# A nanobody against a phage tail assembly chaperone

The surface covered by this nanobody is mostly helical, with exposed hydrophobic side chains bordered by short loops. It belongs to the phage tail assembly chaperone protein (TAC) from the Terrabacteria group, and the sequence used may be one domain of that protein.

Target: MINDIRPKTITINLDRERHLKFDLNAFAELEEIYGDFETAMNEMTKGSIKAVRAILWAGLVHEDDSLTIKQVGSMTDMSNISYVVETISKAISEAMPKVDEKNA

Starting nanobody: QVKLEESGGGSVQTGGSLRLTCAASGRTDSIGFMGWFRQAPGKEREFVSGIMGGDEETGYADSVKGRFTISRDNAKNTVDLQMNSLKPEDTAIYYCAALEIEFNGRPLKVEYYWGQGTQVTVSS

Predicted complex (target, then binder):
């Protein structure tokens, strides 16, 4: 049995295997684009493909700082949108403090 | 909590046209994406076409580009798939799908809702 106590990335398969992580820089990038993180999330929940791509990009830049939102956009389309959003959701859960933790 | 009702399937000859309609009801304000998938016998369900809820961007599988057109009527909460120049390989059960994405101070809620499916049969 292997325990890994380091913060984990979430694997996402796009043009190749990549690893999502929403660190402080990711949040800063999203604040620059949308004003705050909650606004970026609300745009994604309303079904903005631009928001999905920007959020995905922000989570990838830690591993590959040469990526642009346009390049990330070419890796996403309607055929994989649910997979992308679901994987983003997992990665955001890893980064955010637990809100409703009863024993924390 | 989201209910999808499909209509418009049927049988046509090669080169014919059909128009599928999906009507969404229930709690529709969290639907971020609606689209169509299809499944032929013995094959996996595959993406056909979709439309994003917020910015209304559309997408198509390569096999249907130029032949199929997806459109949305926000007033009726419906999504239509106009299928032209139909081919035998388009024969499948077509499923409407809606992706609910919700954020209210918790981890994102991401759920698919599926219609019952409608048969499209294209004869030679």
């Amino acid at each position: 049995m292997i325990n890994d106590i380091r913060p984990k990335t979430i694997t996402i398969n796009l043009d190749r295997e990549r690893h999502l992580k929403f660190d402080l820089n990711a949040f800063a990038e999203l604040e620059e684009i949308y004003g705050d993180f909650e606004t970026a999330m609300n745009e994604m929940t309303k079904g903005s493909i631009k928001a999905v791509r920007a959020i995905l990009w922000a989570g990838l830049v830690h591993e590959d700082d040469s990526l642009t939102i346009k390049q990330v956009g070419s890796m996403t389309d309607m055929s994989n949108i649910s997979y992308v959003v679901e994987t983003i959701s997992k990665a955001i859960s890893e980064a955010m403090p637990k809100v409703d933790e009863k024993n924390a | 909590q989201v209910k999808l009702e499909e209509s418009g399937g049927g049988s046509v000859q090669t080169g014919g046209s059909l128009r599928l309609t999906c009507a969404a009801s229930g709690r529709t304000d969290s639907i971020g994406f609606m689209g169509w998938f299809r499944q032929a016998p013995g094959k996996e369900r595959e993406f056909v076409s979709g439309i994003m809820g917020g910015d209304e961007e559309t997408g198509y599988a390569d096999s249907v580009k130029g032949r199929f057109t997806i459109s949305r009527d926000n007033a009726k909460n419906t999504v239509d798939l106009q299928m032209n120049s139909l081919k035998p390989e388009d024969t499948a059960i077509y499923y409407c799908a809606a992706l609910e994405i919700e954020f209210n101070g918790r981890p994102l809620k991401v759920e698919y809702y599926w219609g019952q499916g409608t048969q499209v049969t294209v004869s030679s």

All structures and outcomes below were computed, and no experiment supports them. Residues are numbered sequentially along each chain, without an antibody numbering scheme. Each design was made from and compared with the reference, the best sequence up to that point.

## 1. G32D/L108F

Binder Gly32 in CDR1 grazed target Thr45, Lys46 and Gly47. In CDR3, Leu108 rested on target Met44 and Ser89, with a backbone hydrogen bond to the latter. The double mutant underperformed in silico and could not be placed reliably. Either the new charge or the rigid ring may have fitted poorly.

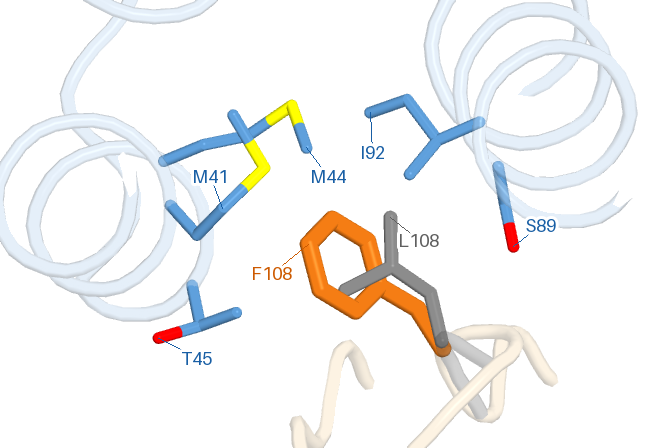
L108F near target Met44, Ser89 and Ile92, with the old side chain in gray, the new one in orange and target residues in blue. These views use one predicted model apiece and draw its polar contacts as dashes; the text goes by what most predictions agree on, which may be fewer bonds.

## 2. L99N

Leu99 in the binder's CDR3 lay against target Ser82. With asparagine there, predicted affinity decreased sharply and no dependable binding mode emerged. The two residues are similar in size, so leucine's nonpolar surface probably mattered, whether against the target or in supporting CDR3.

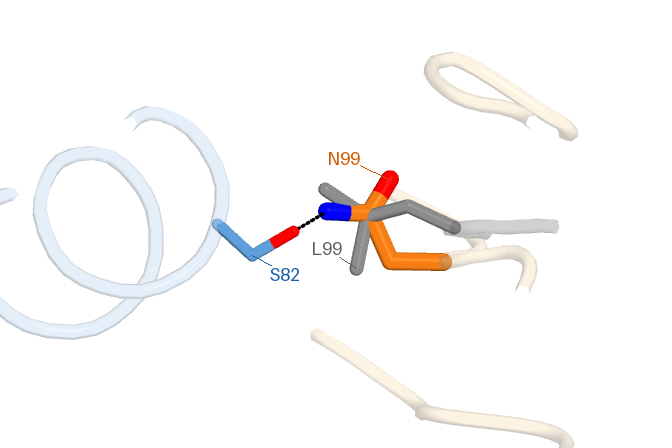
L99N beside target Ser82.

## 3. F33W/M52R

Binder Phe33 in CDR1 and Met52 in CDR2 both covered target Met78 and Ile81, and Met52 also reached target Gly47 and Ile49. This design came out far behind in the prediction, with an uncertain pose. A larger ring could have crowded this hydrophobic patch, and arginine would be costly to bury there, but the effects were not separated.

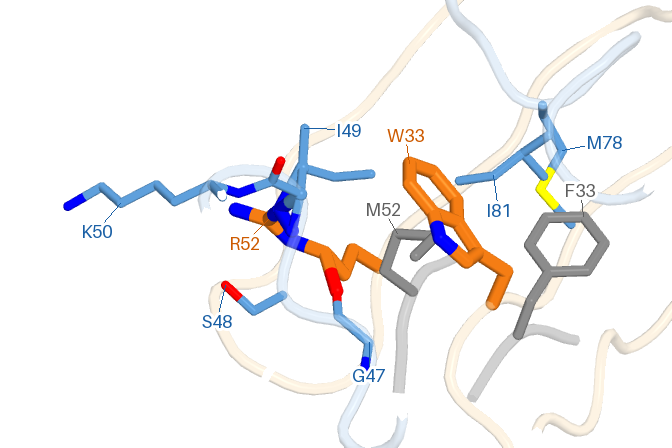
M52R and F33W near target Ile49, Met78 and Ile81.

## 4. G50S/G53R

Both binder glycines were in CDR2, with Gly50 brushing target Met78 and Gly53 skimming target Lys46 and Gly47. Replacing them was expected to reduce affinity greatly, and the model settled on no trustworthy complex. Serine may have lacked room, or arginine may have been repelled by the target's lysine.

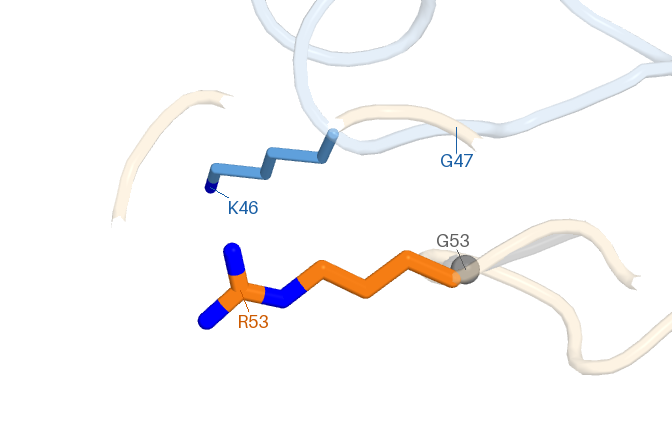
G53R beside target Lys46 and Gly47.

## 5. L99E/Y112Q

Binder Leu99 and Tyr112, both in CDR3, sat against target Ser82, and the tyrosine also hydrogen-bonded to it. The design came out behind in the prediction. Glu99 kept the contact and took over the hydrogen bond, while Gln112 hardly reached the serine. That bond apparently did not repay the loss of the leucine, the aromatic ring or both.

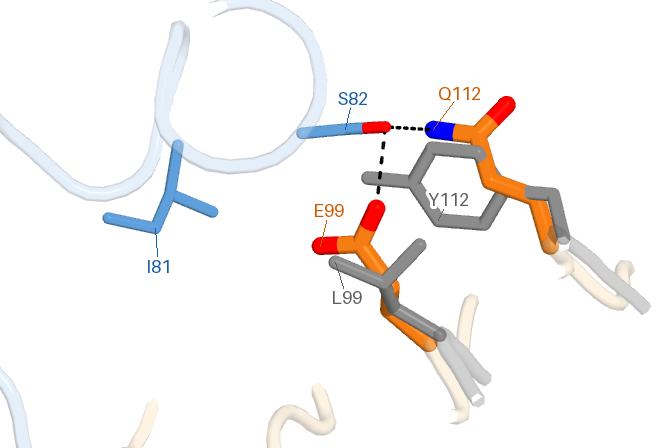
L99E and Y112Q near target Ile81 and Ser82.

## 6. G53L

Binder Gly53 made only glancing contact with target Lys46 and Gly47. Leucine at this position outperformed it in silico, and G53L was carried into the reference. Leu53 touched the same residues just as lightly, so the contacts did not explain the gain. Replacing a flexible glycine may have steadied CDR2.

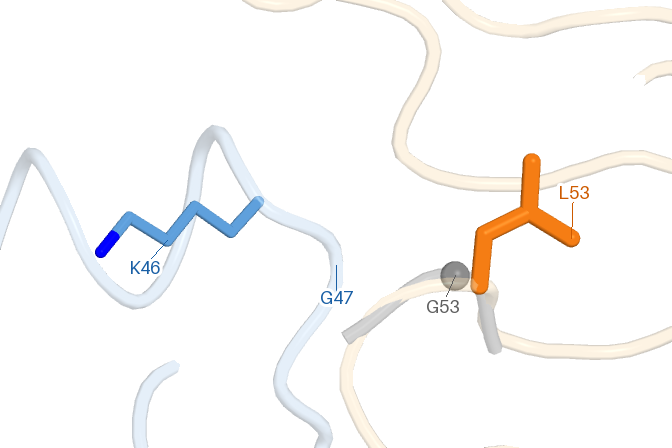
G53L beside target Lys46 and Gly47.

## 7. G54D

Gly54 in the binder's CDR2 formed backbone-to-backbone hydrogen bonds with target Lys46 and Gly47. Aspartate caused a steep decrease in predicted affinity and left the docking unresolved. Such a close approach of main chains may leave little room for a side chain, or require backbone angles that only glycine adopts easily.

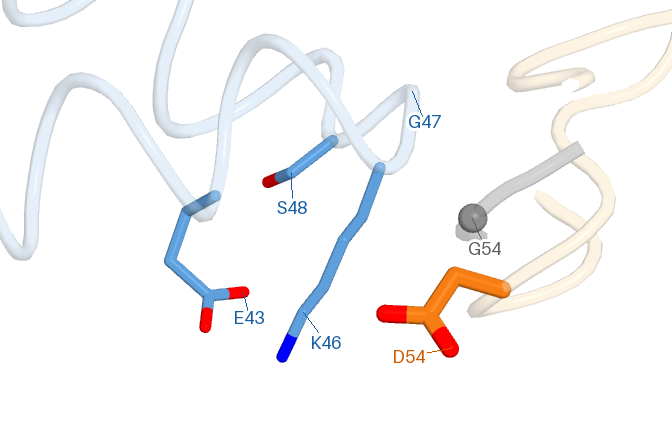
G54D near target Glu43, Lys46, Gly47 and Ser48.

## 8. G32R/F33I

In CDR1, binder Gly32 lightly met target Thr45, Lys46 and Gly47, while Phe33 lay over target Met78 and Ile81. The design underperformed badly in silico and yielded no credible pose. Arginine brought bulk and positive charge toward a target lysine, and isoleucine removed a broad ring from the hydrophobic patch. Either could have been responsible.

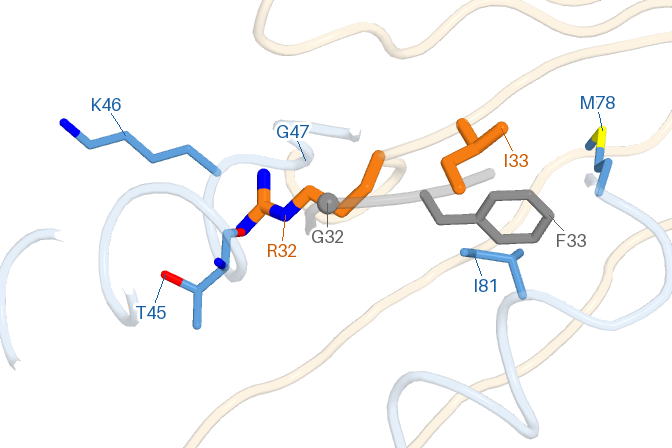
G32R and F33I near target Thr45, Lys46, Gly47, Met78 and Ile81.

## 9. G32A

Binder Gly32 sat at the edge of contact with target Thr45, Lys46 and Gly47. Alanine was expected to enhance affinity substantially, and G32A joined G53L in the reference. Ala32 kept those light contacts and also brushed target Met44, a small change for so large a gain. Its methyl group may have filled a little space and stiffened CDR1 without the bulk or charge of aspartate and arginine.

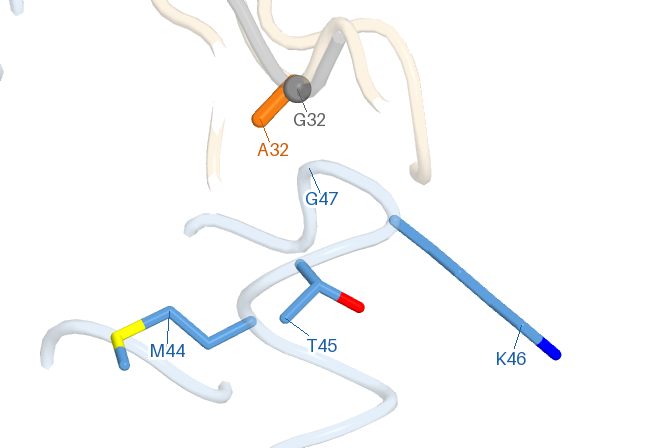
G32A near target Met44, Thr45, Lys46 and Gly47.

## 10. A32P

The binder's Ala32 skirted the target from Met44 to Gly47. Proline came out far behind in the prediction. Pro32 pressed against target Thr45 and binder Tyr112 gained a hydrogen bond to target Ser82. However, binder Ile101 and Leu108 both lost target Met44, and Leu108 lost its backbone bond to target Ser89. The rigid ring seemed to have shifted the fit as far away as CDR3.

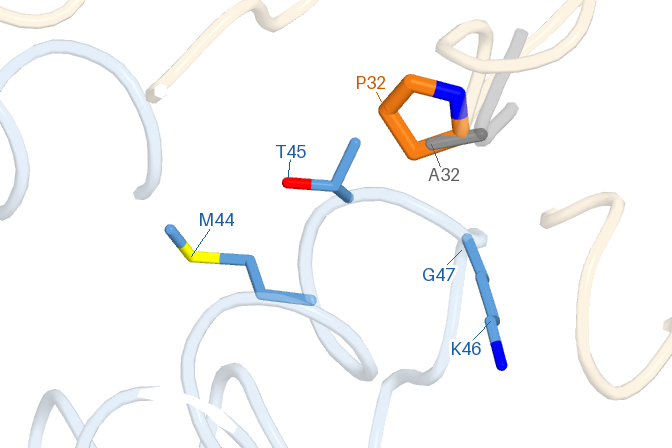
A32P near target Met44, Thr45, Lys46 and Gly47.

## 11. D55W

Asp55 in the binder's CDR2 nestled against target Ser48 and hydrogen-bonded to it, as well as to the backbones of target Gly47 and Ile49. Predicted affinity decreased with tryptophan. Trp55 still leaned on Ser48, but the hydrogen bonds were gone. This target loop appeared to favor a compact hydrogen-bond acceptor over extra hydrophobic area.

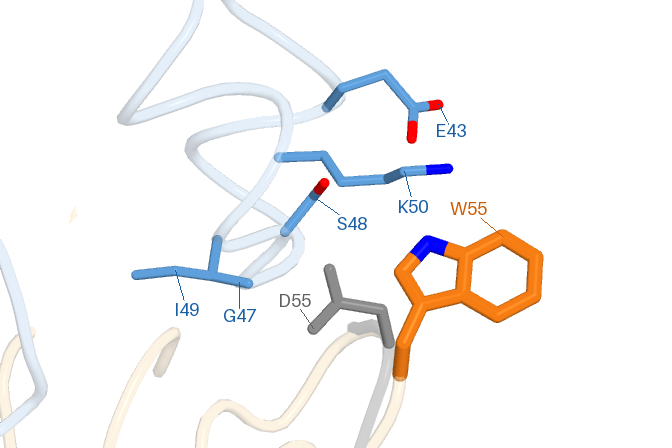
D55W beside target Gly47, Ser48, Ile49 and Lys50.

## 12. G50S/I101V

Binder Gly50 was just within reach of target Met78, and Ile101 in CDR3 rested on target Met44, Thr45 and Val85. The pair was expected to reduce affinity severely, and its placement was unreliable. Valine may have underfilled the hydrophobic site. G50S had now featured in two heavy losses, which made it suspect, although it was never tried alone.

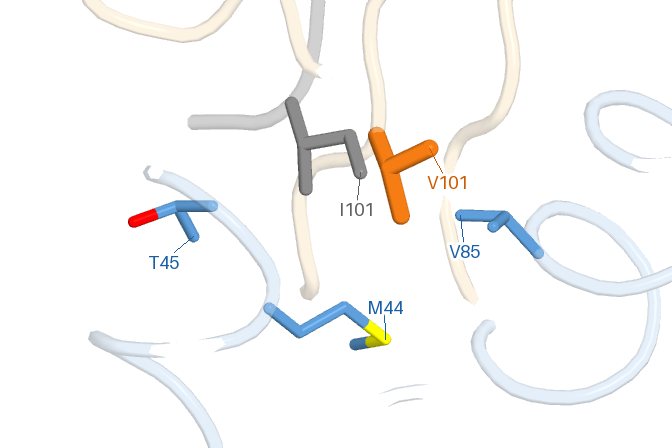
I101V near target Met44, Thr45 and Val85, with the variant laid onto the earlier design's pose.

## 13. F103W

Phe103 in the binder's CDR3 lay against target Glu38 and Met41. Tryptophan left predicted affinity about the same, and the reference kept phenylalanine. Trp103 retained both contacts, reached target Phe37 and hydrogen-bonded to Glu38. The site evidently had room for a larger ring, but the added interactions brought no clear benefit.

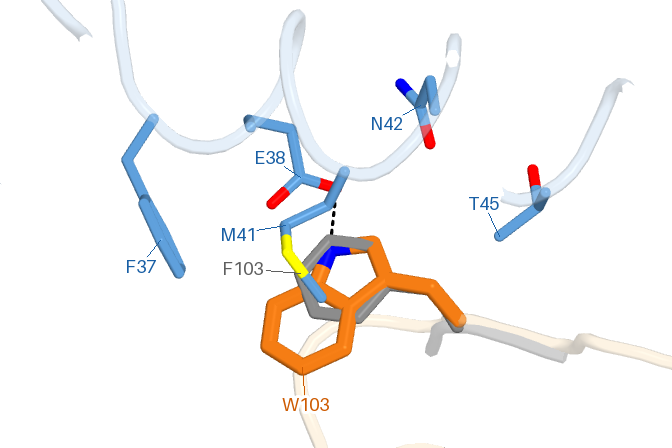
F103W near target Phe37, Glu38 and Met41.

## 14. M52I/L99R

Binder Met52 spanned target Gly47, Ile49, Met78 and Ile81, while Leu99 touched target Ser82 and Val85. The design fell far behind in the prediction and had no convincing pose. Branched isoleucine may lack methionine's flexible reach, and arginine again replaced a nonpolar leucine with a polar side chain. Neither mutation could be singled out.

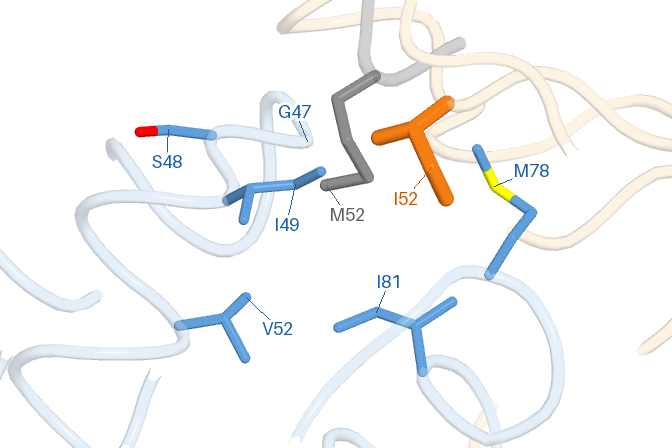
M52I near target Gly47, Ile49, Met78 and Ile81.

## 15. R106Q

Arg106 in the binder's CDR3 had no persistent partner on the target in this reference. Glutamine performed about equally in silico and was not retained. It found no lasting contact either, which suggested that the positive charge contributed little here.

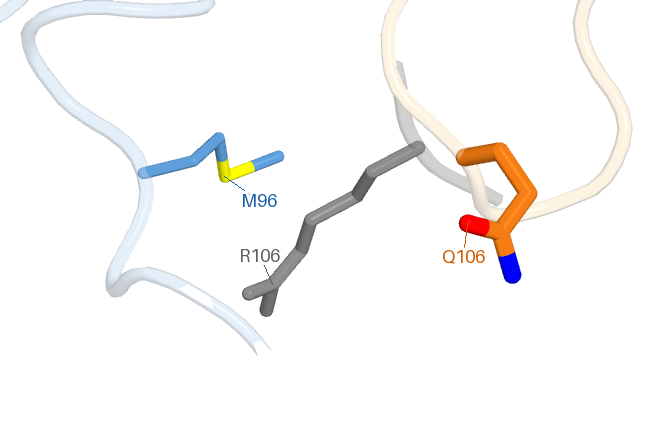
R106Q near target Met96.

## 16. P107K/Y112D

In CDR3, binder Pro107 grazed target Ser93, and Tyr112 lay against target Ser82. Predicted affinity increased, and both mutations entered the reference. Lys107 made no consistent contact, while Asp112 hydrogen-bonded to Ser82 despite sitting near the like charge of target Glu86.

Binder Arg106 now reached target Pro97 and Val99, so removing the proline may have let the loop settle differently. The gain could not be assigned to either mutation alone.

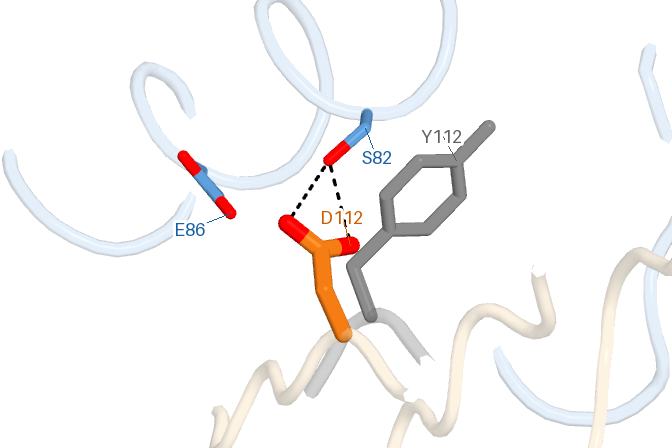
Y112D near target Ser82 and Glu86.

## 17. R106G/L108I

Binder Arg106 hydrogen-bonded to the backbone of target Pro97 and touched target Val99. Leu108 contacted target Met44 and Ser89, with a backbone bond to the serine. The prediction was roughly level with the reference, which stayed unchanged.

Gly106 only skimmed target Met96, and Ile108 met target Met41 and Ser89 without the backbone bond. The lost interactions were apparently dispensable or offset by the new fit.

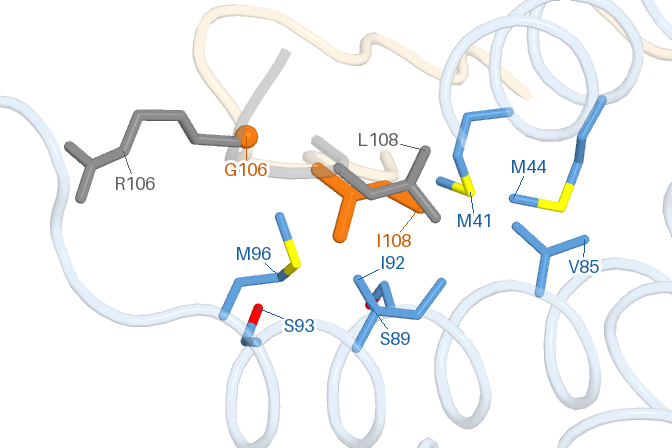
L108I and R106G near target Met41, Met44, Ser89 and Met96.

## 18. I101W

Binder Ile101 sat against target Met44, Thr45 and Val85. Tryptophan made little difference to predicted affinity and was not carried forward. Trp101 kept those contacts and extended to target Val52 and Ile81. Meanwhile, binder Met52 lost target Ile81, Leu99 lost target Val85, and Asp55 lost its hydrogen bond to target Ser48. The ring seemed to gain contact at its neighbors' expense.

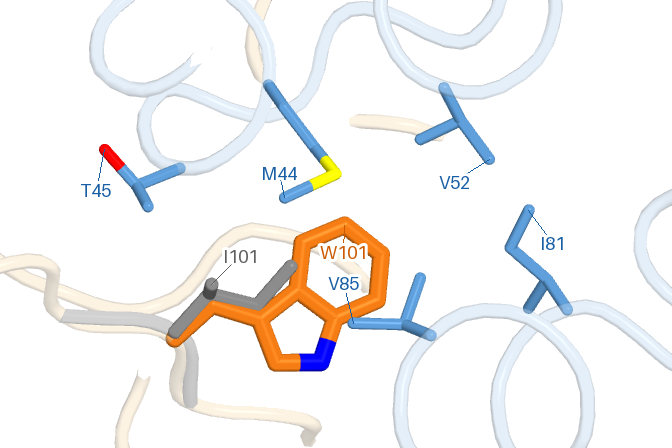
I101W near target Met44, Thr45, Val52, Ile81 and Val85.

## The best design and what the predictions favor

The best design was G32A/G53L/P107K/Y112D. It far outperformed the starting nanobody in silico, and its interface was predicted with confidence.

Final nanobody: QVKLEESGGGSVQTGGSLRLTCAASGRTDSIAFMGWFRQAPGKEREFVSGIMLGDEETGYADSVKGRFTISRDNAKNTVDLQMNSLKPEDTAIYYCAALEIEFNGRKLKVEDYWGQGTQVTVSS

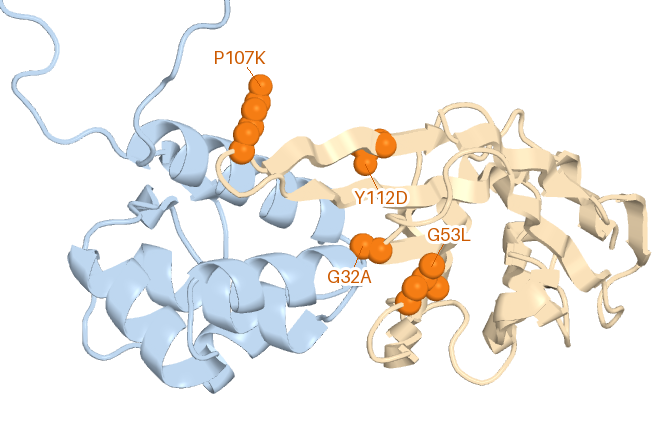
The whole final complex, with the target in pale blue, the binder in pale orange and side chains that differ from the start as orange spheres.

The predictions favored hydrophobic cover for the target's exposed nonpolar residues. Binder Phe33, Met52 and framework Phe47 gathered around target Met78 and its neighbors, while Leu99, Ile101, Phe103, Leu108 and Val110 lined the helices bearing target Met41, Met44 and Val85. Every design that replaced Phe33, Met52 or Leu99 with another residue fell behind, though only L99N was tested alone. Tryptophan at binder position 101 or 103 was tolerated without benefit.

Against the target loop from Lys46 to Ile49, the models favored the hydrogen bonds of binder Gly54 and Asp55, with alanine at position 32 and leucine at 53 nearby. These last two gave the only gains traceable to single mutations, although both touched the target lightly. Binder Lys107 and Asp112, the latter bonded to target Ser82, were favored as a pair, while position 106 appeared permissive.

The predictions argued against proline at binder position 32, aspartate at 54, tryptophan at 55 and polar residues at 99. Evidence from paired mutations also suggested avoiding charges at 32, arginine at 52 or 53, and serine at 50.